User: The target is nitrile hydratase subunit beta: MNTATASPDEPIRYPDGATVRVRSGSPAHHFRTPAYIQGHTGVVDALCGVYPNPESLAHGGDGLPRQPLYRIRLRQTDLWSDYAGNPADTLLVDVYQHWLEPA

The starting nanobody, numbered sequentially: QVQLVETGGGLVQPGGSLRLSCTASGFTFSDFDMHWVRQAPGKGLEWLSSIDEDGFFKSYADSVKGRFTISRDNAKNTLYLQMNSLQPDDTAVYFCARPRSLSDPNTMGYWGQGTQVTVSS

Structure prediction before any mutation:
């Protein structure tokens, strides 16, 4: 019996160092990714863990399948219109896998 | 009119802690992402931390991740920054900021007057 196929967890898709894009806004009014990172490309810094799906829980569901949560590193100069700090400055944010896409 | 007022700055020794507050008025606070930004003497602005309208998503500059914690209380129209393990190069004026509009989330249009944080032995 292959217990991996019965797992209540969404499979981990992105290794450390993977380039990902934060999904942009869509007709889904329940999309919770912060507007200031939507559409921006970042790098997976670490997997934080696998947790119950917050959209499922918000709608009375059981949070399954659980979703990987990643710490994503983005360049500050890519985010802010008038960023005048160090070009190497980065920002870290935790984003669930289903809000990410391959870059 | 939009107002943002920062408080809670002061003088602390290295390794110390401070909690900054930003009280908002003149807009629906709970509709906006909010941000903390600092400016050290003779330096440019440095974006530190951001929080979404519900307080669910938090982001941090790499330089402060693990030491600073952003939070908000929408019932009190107040944004917070808890700063721990402060070091001399955290010395700066700290500002809270709001986006110019909901459709332009990456451009700050409103700033407080700032609060001075000085970390010195």
């Amino acid at each position: 019996m292959n217990t991996a196929t019965a797992s209540p967890d969404e499979p981990i898709r992105y290794p450390d160092g993977a380039t990902v894009r934060v999904r942009s806004g869509s007709p889904a009014h329940h999309f919770r990714t912060p507007a200031y990172i939507q559409g921006h490309t970042g790098v997976v810094d670490a997997l934080c863990g696998v947790y119950p799906n917050p959209e499922s829980l918000a709608h009375g569901g059981d949070g399954l399948p659980r979703q990987p949560l990643y710490r994503i590193r983005l360049r500050q100069t890519d985010l802010w219109s008038d960023y005048a700090g160090n070009p190497a400055d980065t920002l870290l944010v935790d984003v669930y896998q289903h809000w990410l896409e391959p870059a | 009119q939009v107002q943002l007022v920062e408080t809670g700055g002061g003088l602390v020794q290295p390794g110390g802690s401070l909690r900054l507050s930003c009280t908002a008025s003149g807009f629906t606070f709970s509709d906006f992402d909010m941000h903390w930004v600092r400016q050290a003497p003779g330096k440019g602005l440095e974006w530190l931390s951001s929080i979404d309208e519900d307080g669910f998503f938090k982001s941090y500059a790499d330089s402060v991740k693990g030491r600073f914690t952003i939070s908000r209380d929408n019932a009190k129209n107040t944004l917070y920054l808890q700063m721990n393990s402060l070091q001399p190069d955290d010395t700066a004026v700290y500002f809270c900021a709001r986006p110019r509009s909901l459709s332009d989330p990456n451009t700050m249009g409103y700033w407080g007057q700032g609060t001075q944080v000085t970390v010195s032995s």

Reply: Every structure and change in binding here is predicted, not measured.

User: Binder Lys58 grazes target Leu92, Val93 and Asp94, while Asn106 hydrogen-bonds to the target backbone at Tyr36, Leu79 and Ser81. True or false: tryptophan in place of Lys58 and isoleucine in place of Asn106 would boost affinity.

Reply: False; predicted affinity falls sharply, with no reliable bound pose. Losing asparagine's side-chain hydrogen bonds may matter, but either substitution could be responsible.

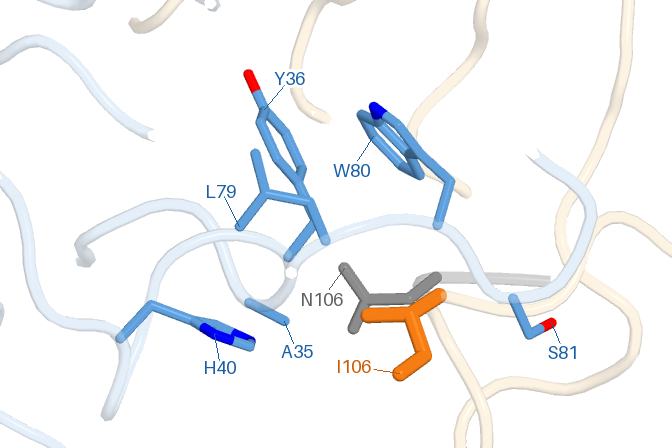
Isoleucine (orange) in place of Asn106 (gray), near target Tyr36, Leu79 and Ser81 (blue). Dashes in these pictures mark polar contacts in a single prediction; some don't hold up in repeat predictions, and the text doesn't count them.

User: Binder His35 rests against target Tyr36 and Trp80, and Pro105 against target Ala35 and Tyr36. Would tryptophan in place of His35 and tyrosine in place of Pro105 hurt binding?

Reply: Yes, they're predicted to hurt badly. No convincing complex forms, perhaps because the larger rings crowd Tyr36.

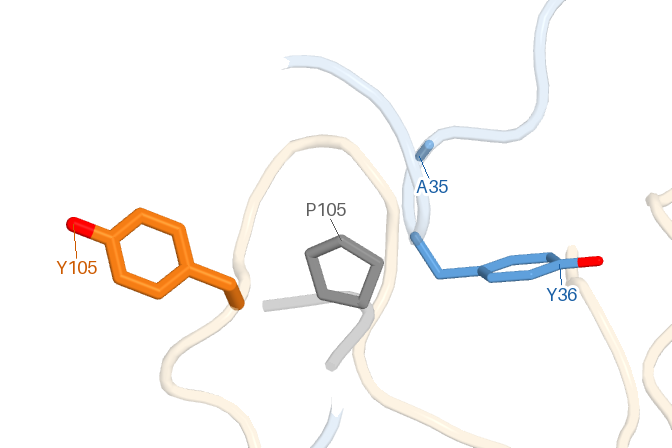
Tyrosine in place of Pro105, overlaid on the template's pose beside target Ala35 and Tyr36.

User: Binder Ile51 brushes target Tyr36; Ser59 hydrogen-bonds to it and contacts target Leu91 and Val93. Threonine in place of Ile51, tryptophan in place of Ser59: good idea or bad?

Reply: Bad idea; predicted binding drops steeply, and the pose is uncertain. Tryptophan may not fit where serine's small hydroxyl sits.

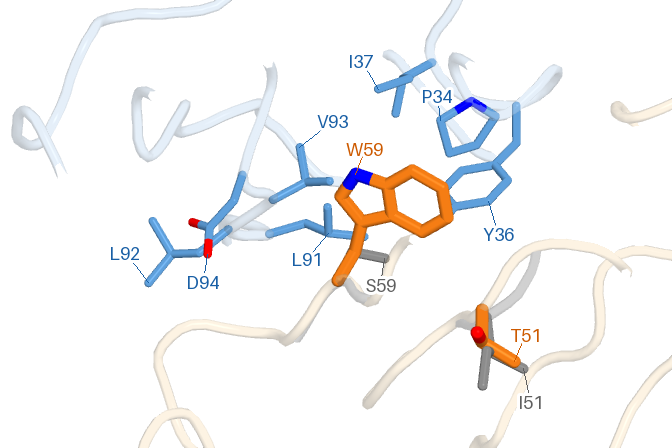
Tryptophan and threonine in place of Ser59 and Ile51, overlaid on the template's pose near target Tyr36 and Val93.

User: Back to the lightly touching Lys58 and hydrogen-bonding Asn106. Assess whether threonine and glycine in their respective places damage binding.

Reply: They do; modelled binding suffers. Thr58 remains peripheral. Gly106 bonds to target Ser81 through its backbone but has no side chain to hold Tyr36 and Leu79, the likely cost.

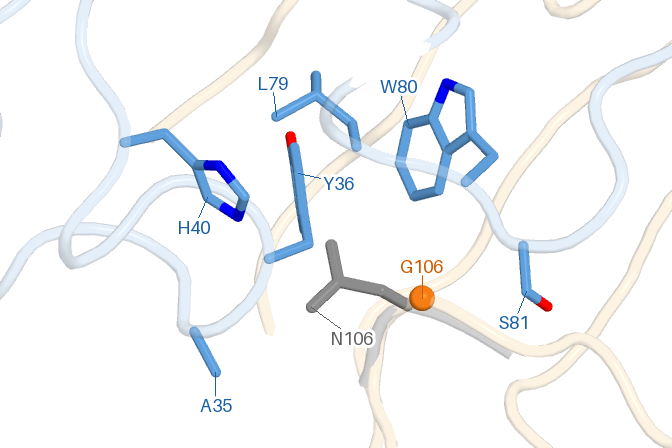
Glycine in place of Asn106, near target Tyr36, Leu79 and Ser81.

User: True or false: isoleucine alone in place of His35, which contacts target Tyr36 and Trp80, would boost affinity.

Reply: False; computed affinity plunges, leaving no dependable pose. Histidine's flat, polar ring probably suits these aromatic neighbours better than a branched hydrocarbon.

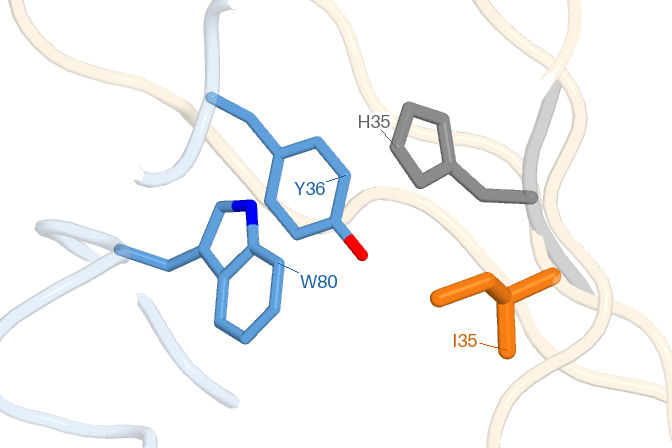
Isoleucine in place of His35, beside target Tyr36 and Trp80.

User: In CDR2, Phe56 lies against target Pro54 and Tyr96. Would lysine in its place hurt binding?

Reply: Yes, it's predicted to hurt. Lysine finds no steady partner. Binder Phe57 gains contacts with target Ile37 and Val93, but binder Asp52 and Ser59 lose some packing. A charged chain seems a poor replacement for the ring.

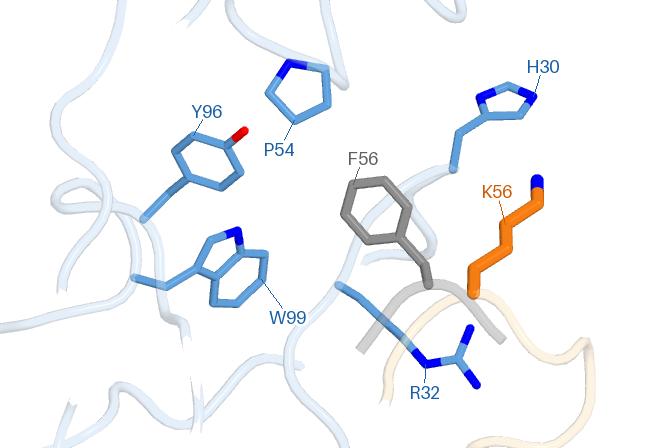
Lysine in place of Phe56, near target Arg32, Pro54 and Tyr96.

User: Binder Asp52 touches target Pro34, and Ser59 bonds to target Tyr36. Isoleucine in place of each: good idea or bad?

Reply: Bad idea; expected binding drops greatly, with no trustworthy pose. Isoleucine cannot supply serine's hydrogen bond, though losing Asp52 may also contribute.

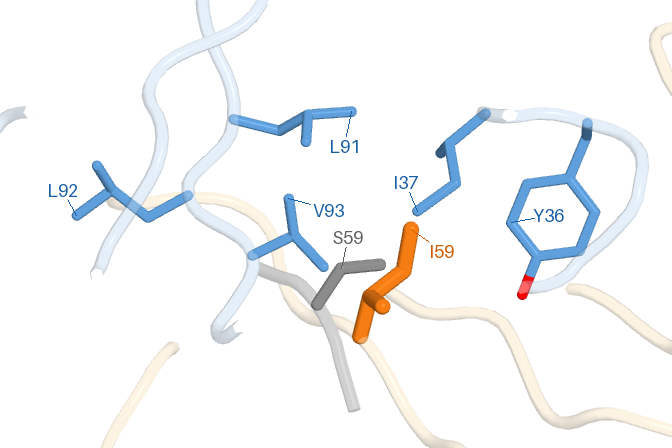
Isoleucine in place of Ser59, near target Tyr36, Leu91 and Val93.

User: In CDR3, Thr107 hydrogen-bonds to target Ser81, and Met108 leans on target Trp80. Assess whether serine in place of Thr107 and leucine in place of Met108 damage binding.

Reply: They do; predicted binding suffers. Both contacts become faint, although binder Trp47 adds packing against target Gln76. Leucine may lack methionine's reach.

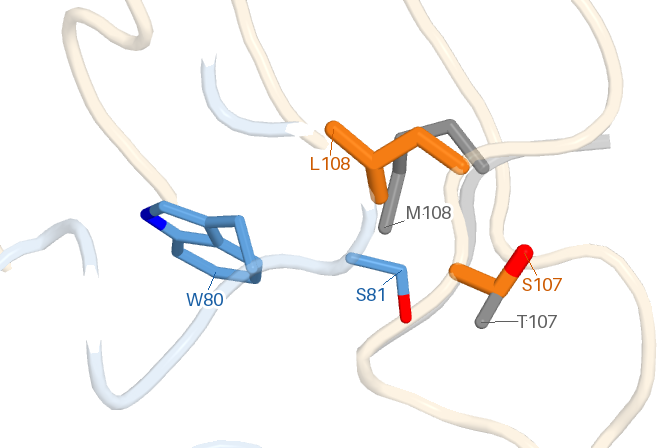
Leucine and serine in place of Met108 and Thr107, beside target Trp80 and Ser81.

User: Binder Asn106 holds the backbone of target Tyr36 and Leu79. True or false: glutamine in its place would boost affinity.

Reply: False; modelled affinity goes down. Glutamine keeps those bonds and adds one to target His40, while binder Ser59 loses its packing against Tyr36. The longer side chain may disturb the fit more than the extra bond repays.

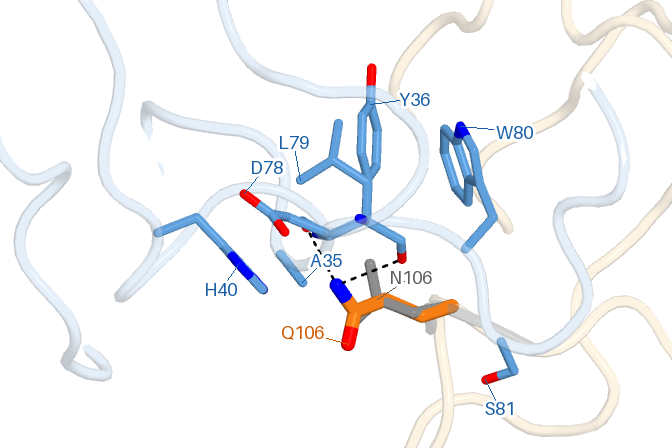
Glutamine in place of Asn106, near target Tyr36, His40 and Leu79.

User: In CDR2, Phe57 covers target Arg32, Thr33 and Pro34. Would leucine in its place hurt binding?

Reply: No, it's predicted to help, and this becomes the template. Leucine keeps the same partners. Binder Asp52 and Phe56 ease off target Pro34 and Pro54, and binder Lys65 no longer sits near the similarly charged target Arg71. A smaller side chain may let the binder settle with less repulsion.

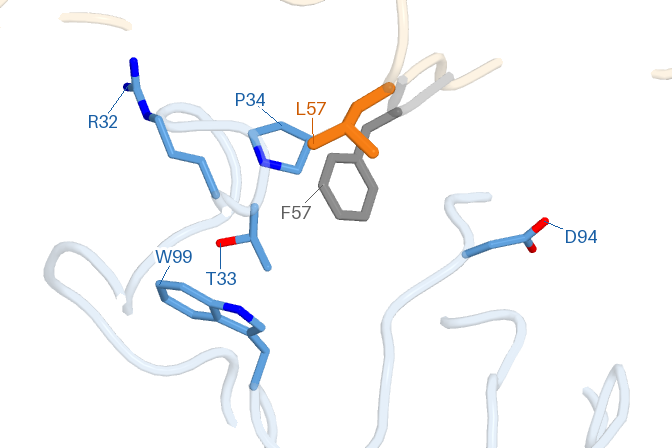
Leucine in place of Phe57, beside target Arg32, Thr33 and Pro34.

User: Binder Pro105 and Asn106 both contact target Tyr36. Phenylalanine in place of Pro105, tyrosine in place of Asn106: good idea or bad?

Reply: Bad idea; predicted binding falls far below the template's, and no clear pose emerges. The rings probably overfill this spot while sacrificing the amide's bonds.

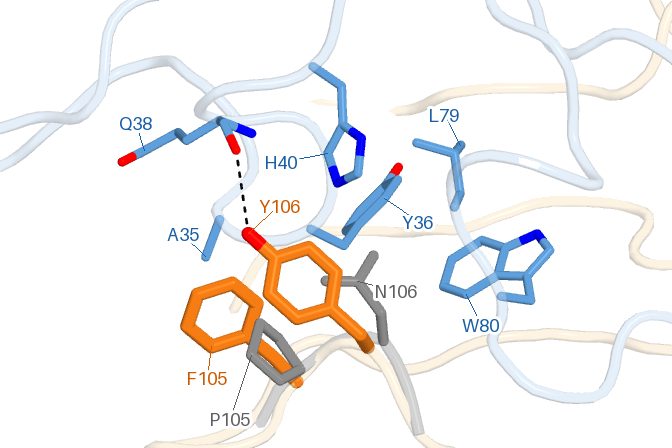
Tyrosine and phenylalanine in place of Asn106 and Pro105, near target Ala35, Tyr36 and Leu79.

User: Binder Asp33 and Met108 rest on target Tyr36 and Trp80, respectively. Assess whether glutamate in place of Asp33 and phenylalanine in place of Met108 damage binding.

Reply: They do; computed binding suffers severely. Glu33 adds contacts with target Pro34 and Ala35, and Phe108 still meets Trp80. However, binder Trp47 loses its bond to target Gln76 and its contact with Tyr83, and binder Lys65 approaches target Arg71 again. The extra bulk may shift the whole interface.

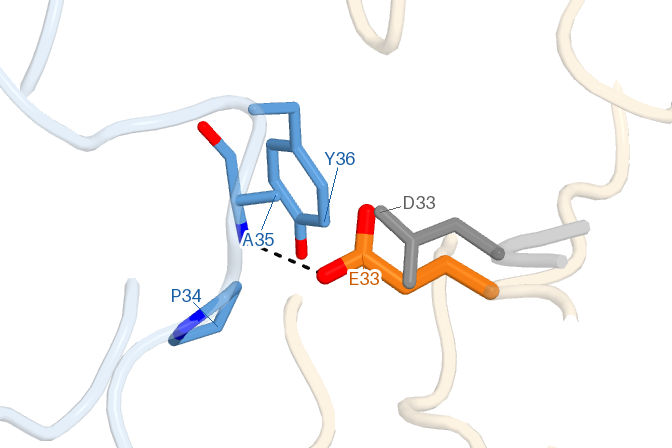
Glutamate in place of Asp33, beside target Pro34, Ala35 and Tyr36.

User: True or false: leucine alone in place of Asp33, in CDR1 against target Tyr36, would boost affinity.

Reply: False; predicted affinity goes far down, without a credible pose. The position seems to prefer a short polar side chain.

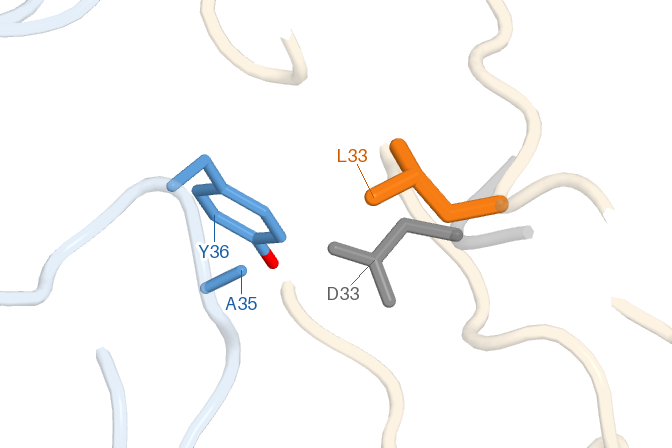
Leucine in place of Asp33, beside target Ala35 and Tyr36.

User: Binder Leu57 spans target Arg32 to Pro34, and Thr107 bonds to target Ser81. Would valine in place of Leu57 and lysine in place of Thr107 hurt binding?

Reply: No, they're expected to help, and both enter the template. Val57 touches only Pro34, Lys107 merely skims Ser81, and binder Ser59 loses packing against target Tyr36. These contacts don't explain the gain.

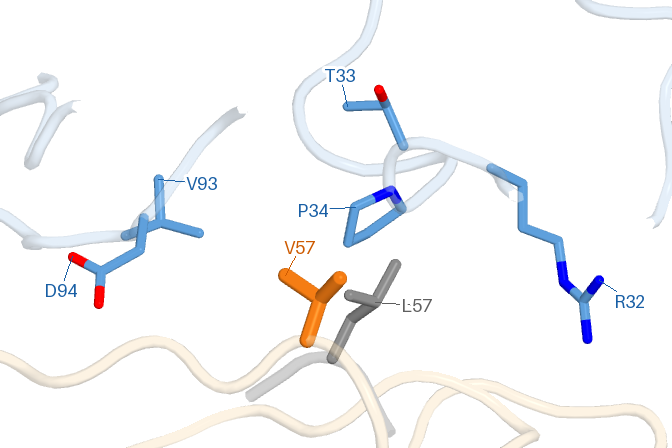
Valine in place of Leu57, near target Arg32, Thr33 and Pro34.

User: Binder Asp33 meets target Tyr36, while Phe56 now just grazes target Pro54. Tryptophan in place of Asp33, isoleucine in place of Phe56: good idea or bad?

Reply: Bad idea; modelled binding drops heavily, and the binder has no reliable placement. Crowding at position 33 would fit the other substitutions there, though Ile56 may share the blame.

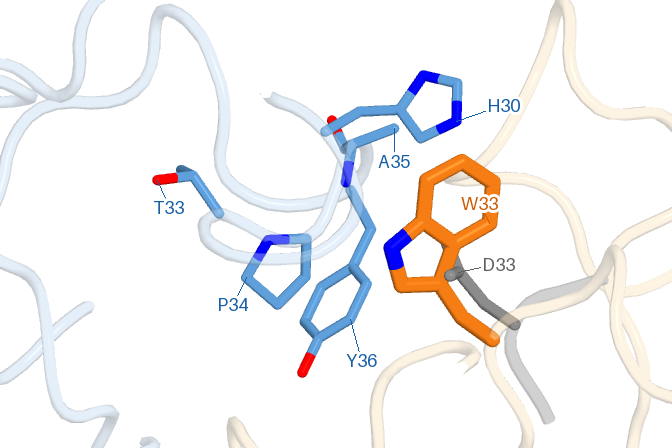
Tryptophan in place of Asp33, near target Pro34, Ala35 and Tyr36.

User: Binder Lys107 hardly reaches target Ser81. Assess whether restoring threonine in its place damages binding.

Reply: It doesn't; predicted binding is about level, and the template keeps lysine. The hydrogen bond to Ser81 returns without evident benefit, suggesting that valine drives the gain in the earlier paired step.

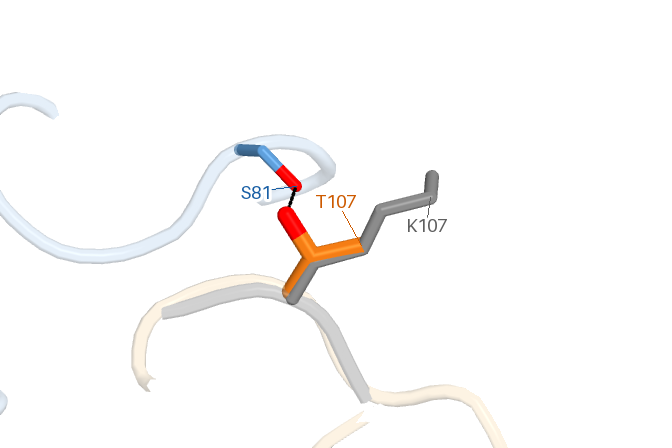
Threonine in place of Lys107, beside target Ser81.

User: Which design comes out best?

Reply: The one with valine in place of Phe57 and lysine in place of Thr107, predicted to bind far better than the start: QVQLVETGGGLVQPGGSLRLSCTASGFTFSDFDMHWVRQAPGKGLEWLSSIDEDGFVKSYADSVKGRFTISRDNAKNTLYLQMNSLQPDDTAVYFCARPRSLSDPNKMGYWGQGTQVTVSS

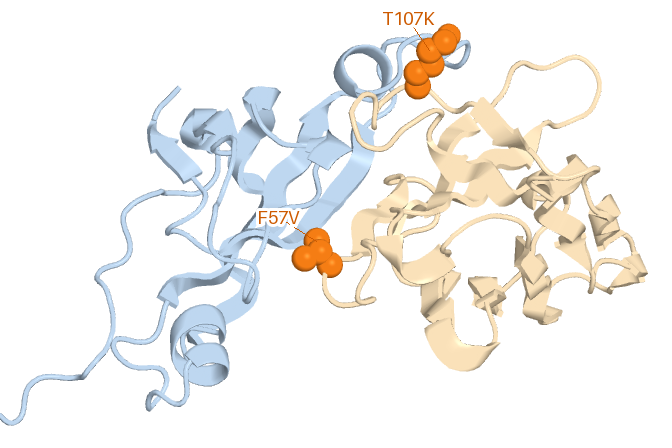
The final complex, target pale blue and binder pale orange, with the changed side chains as orange spheres.

User: What does this target want from a binder?

Reply: The predictions favor surrounding target Tyr36 with compact side chains: short, polar Asp33, the rings of His35 and Pro105, small Ser50, the hydroxyl of Ser59 and the amide of Asn106. His35 and flexible Met108 also meet target Trp80.

The framework contributes too, though no step tests it. Binder Trp47 lies against target Trp80 and Tyr83, while binder Tyr60 and Asp62 pair backbones with the target strand at Leu92 and Thr90. Salt bridges join Asp62 to target Arg73, and CDR2's Asp54 to target Arg32.

Binder position 57 favors a small aliphatic side chain against target Pro34, and 107 accepts lysine or threonine. The predictions argue against lysine at 56, lengthening or removing the amide at 106, and adding bulk around target Tyr36, even when that creates new contacts.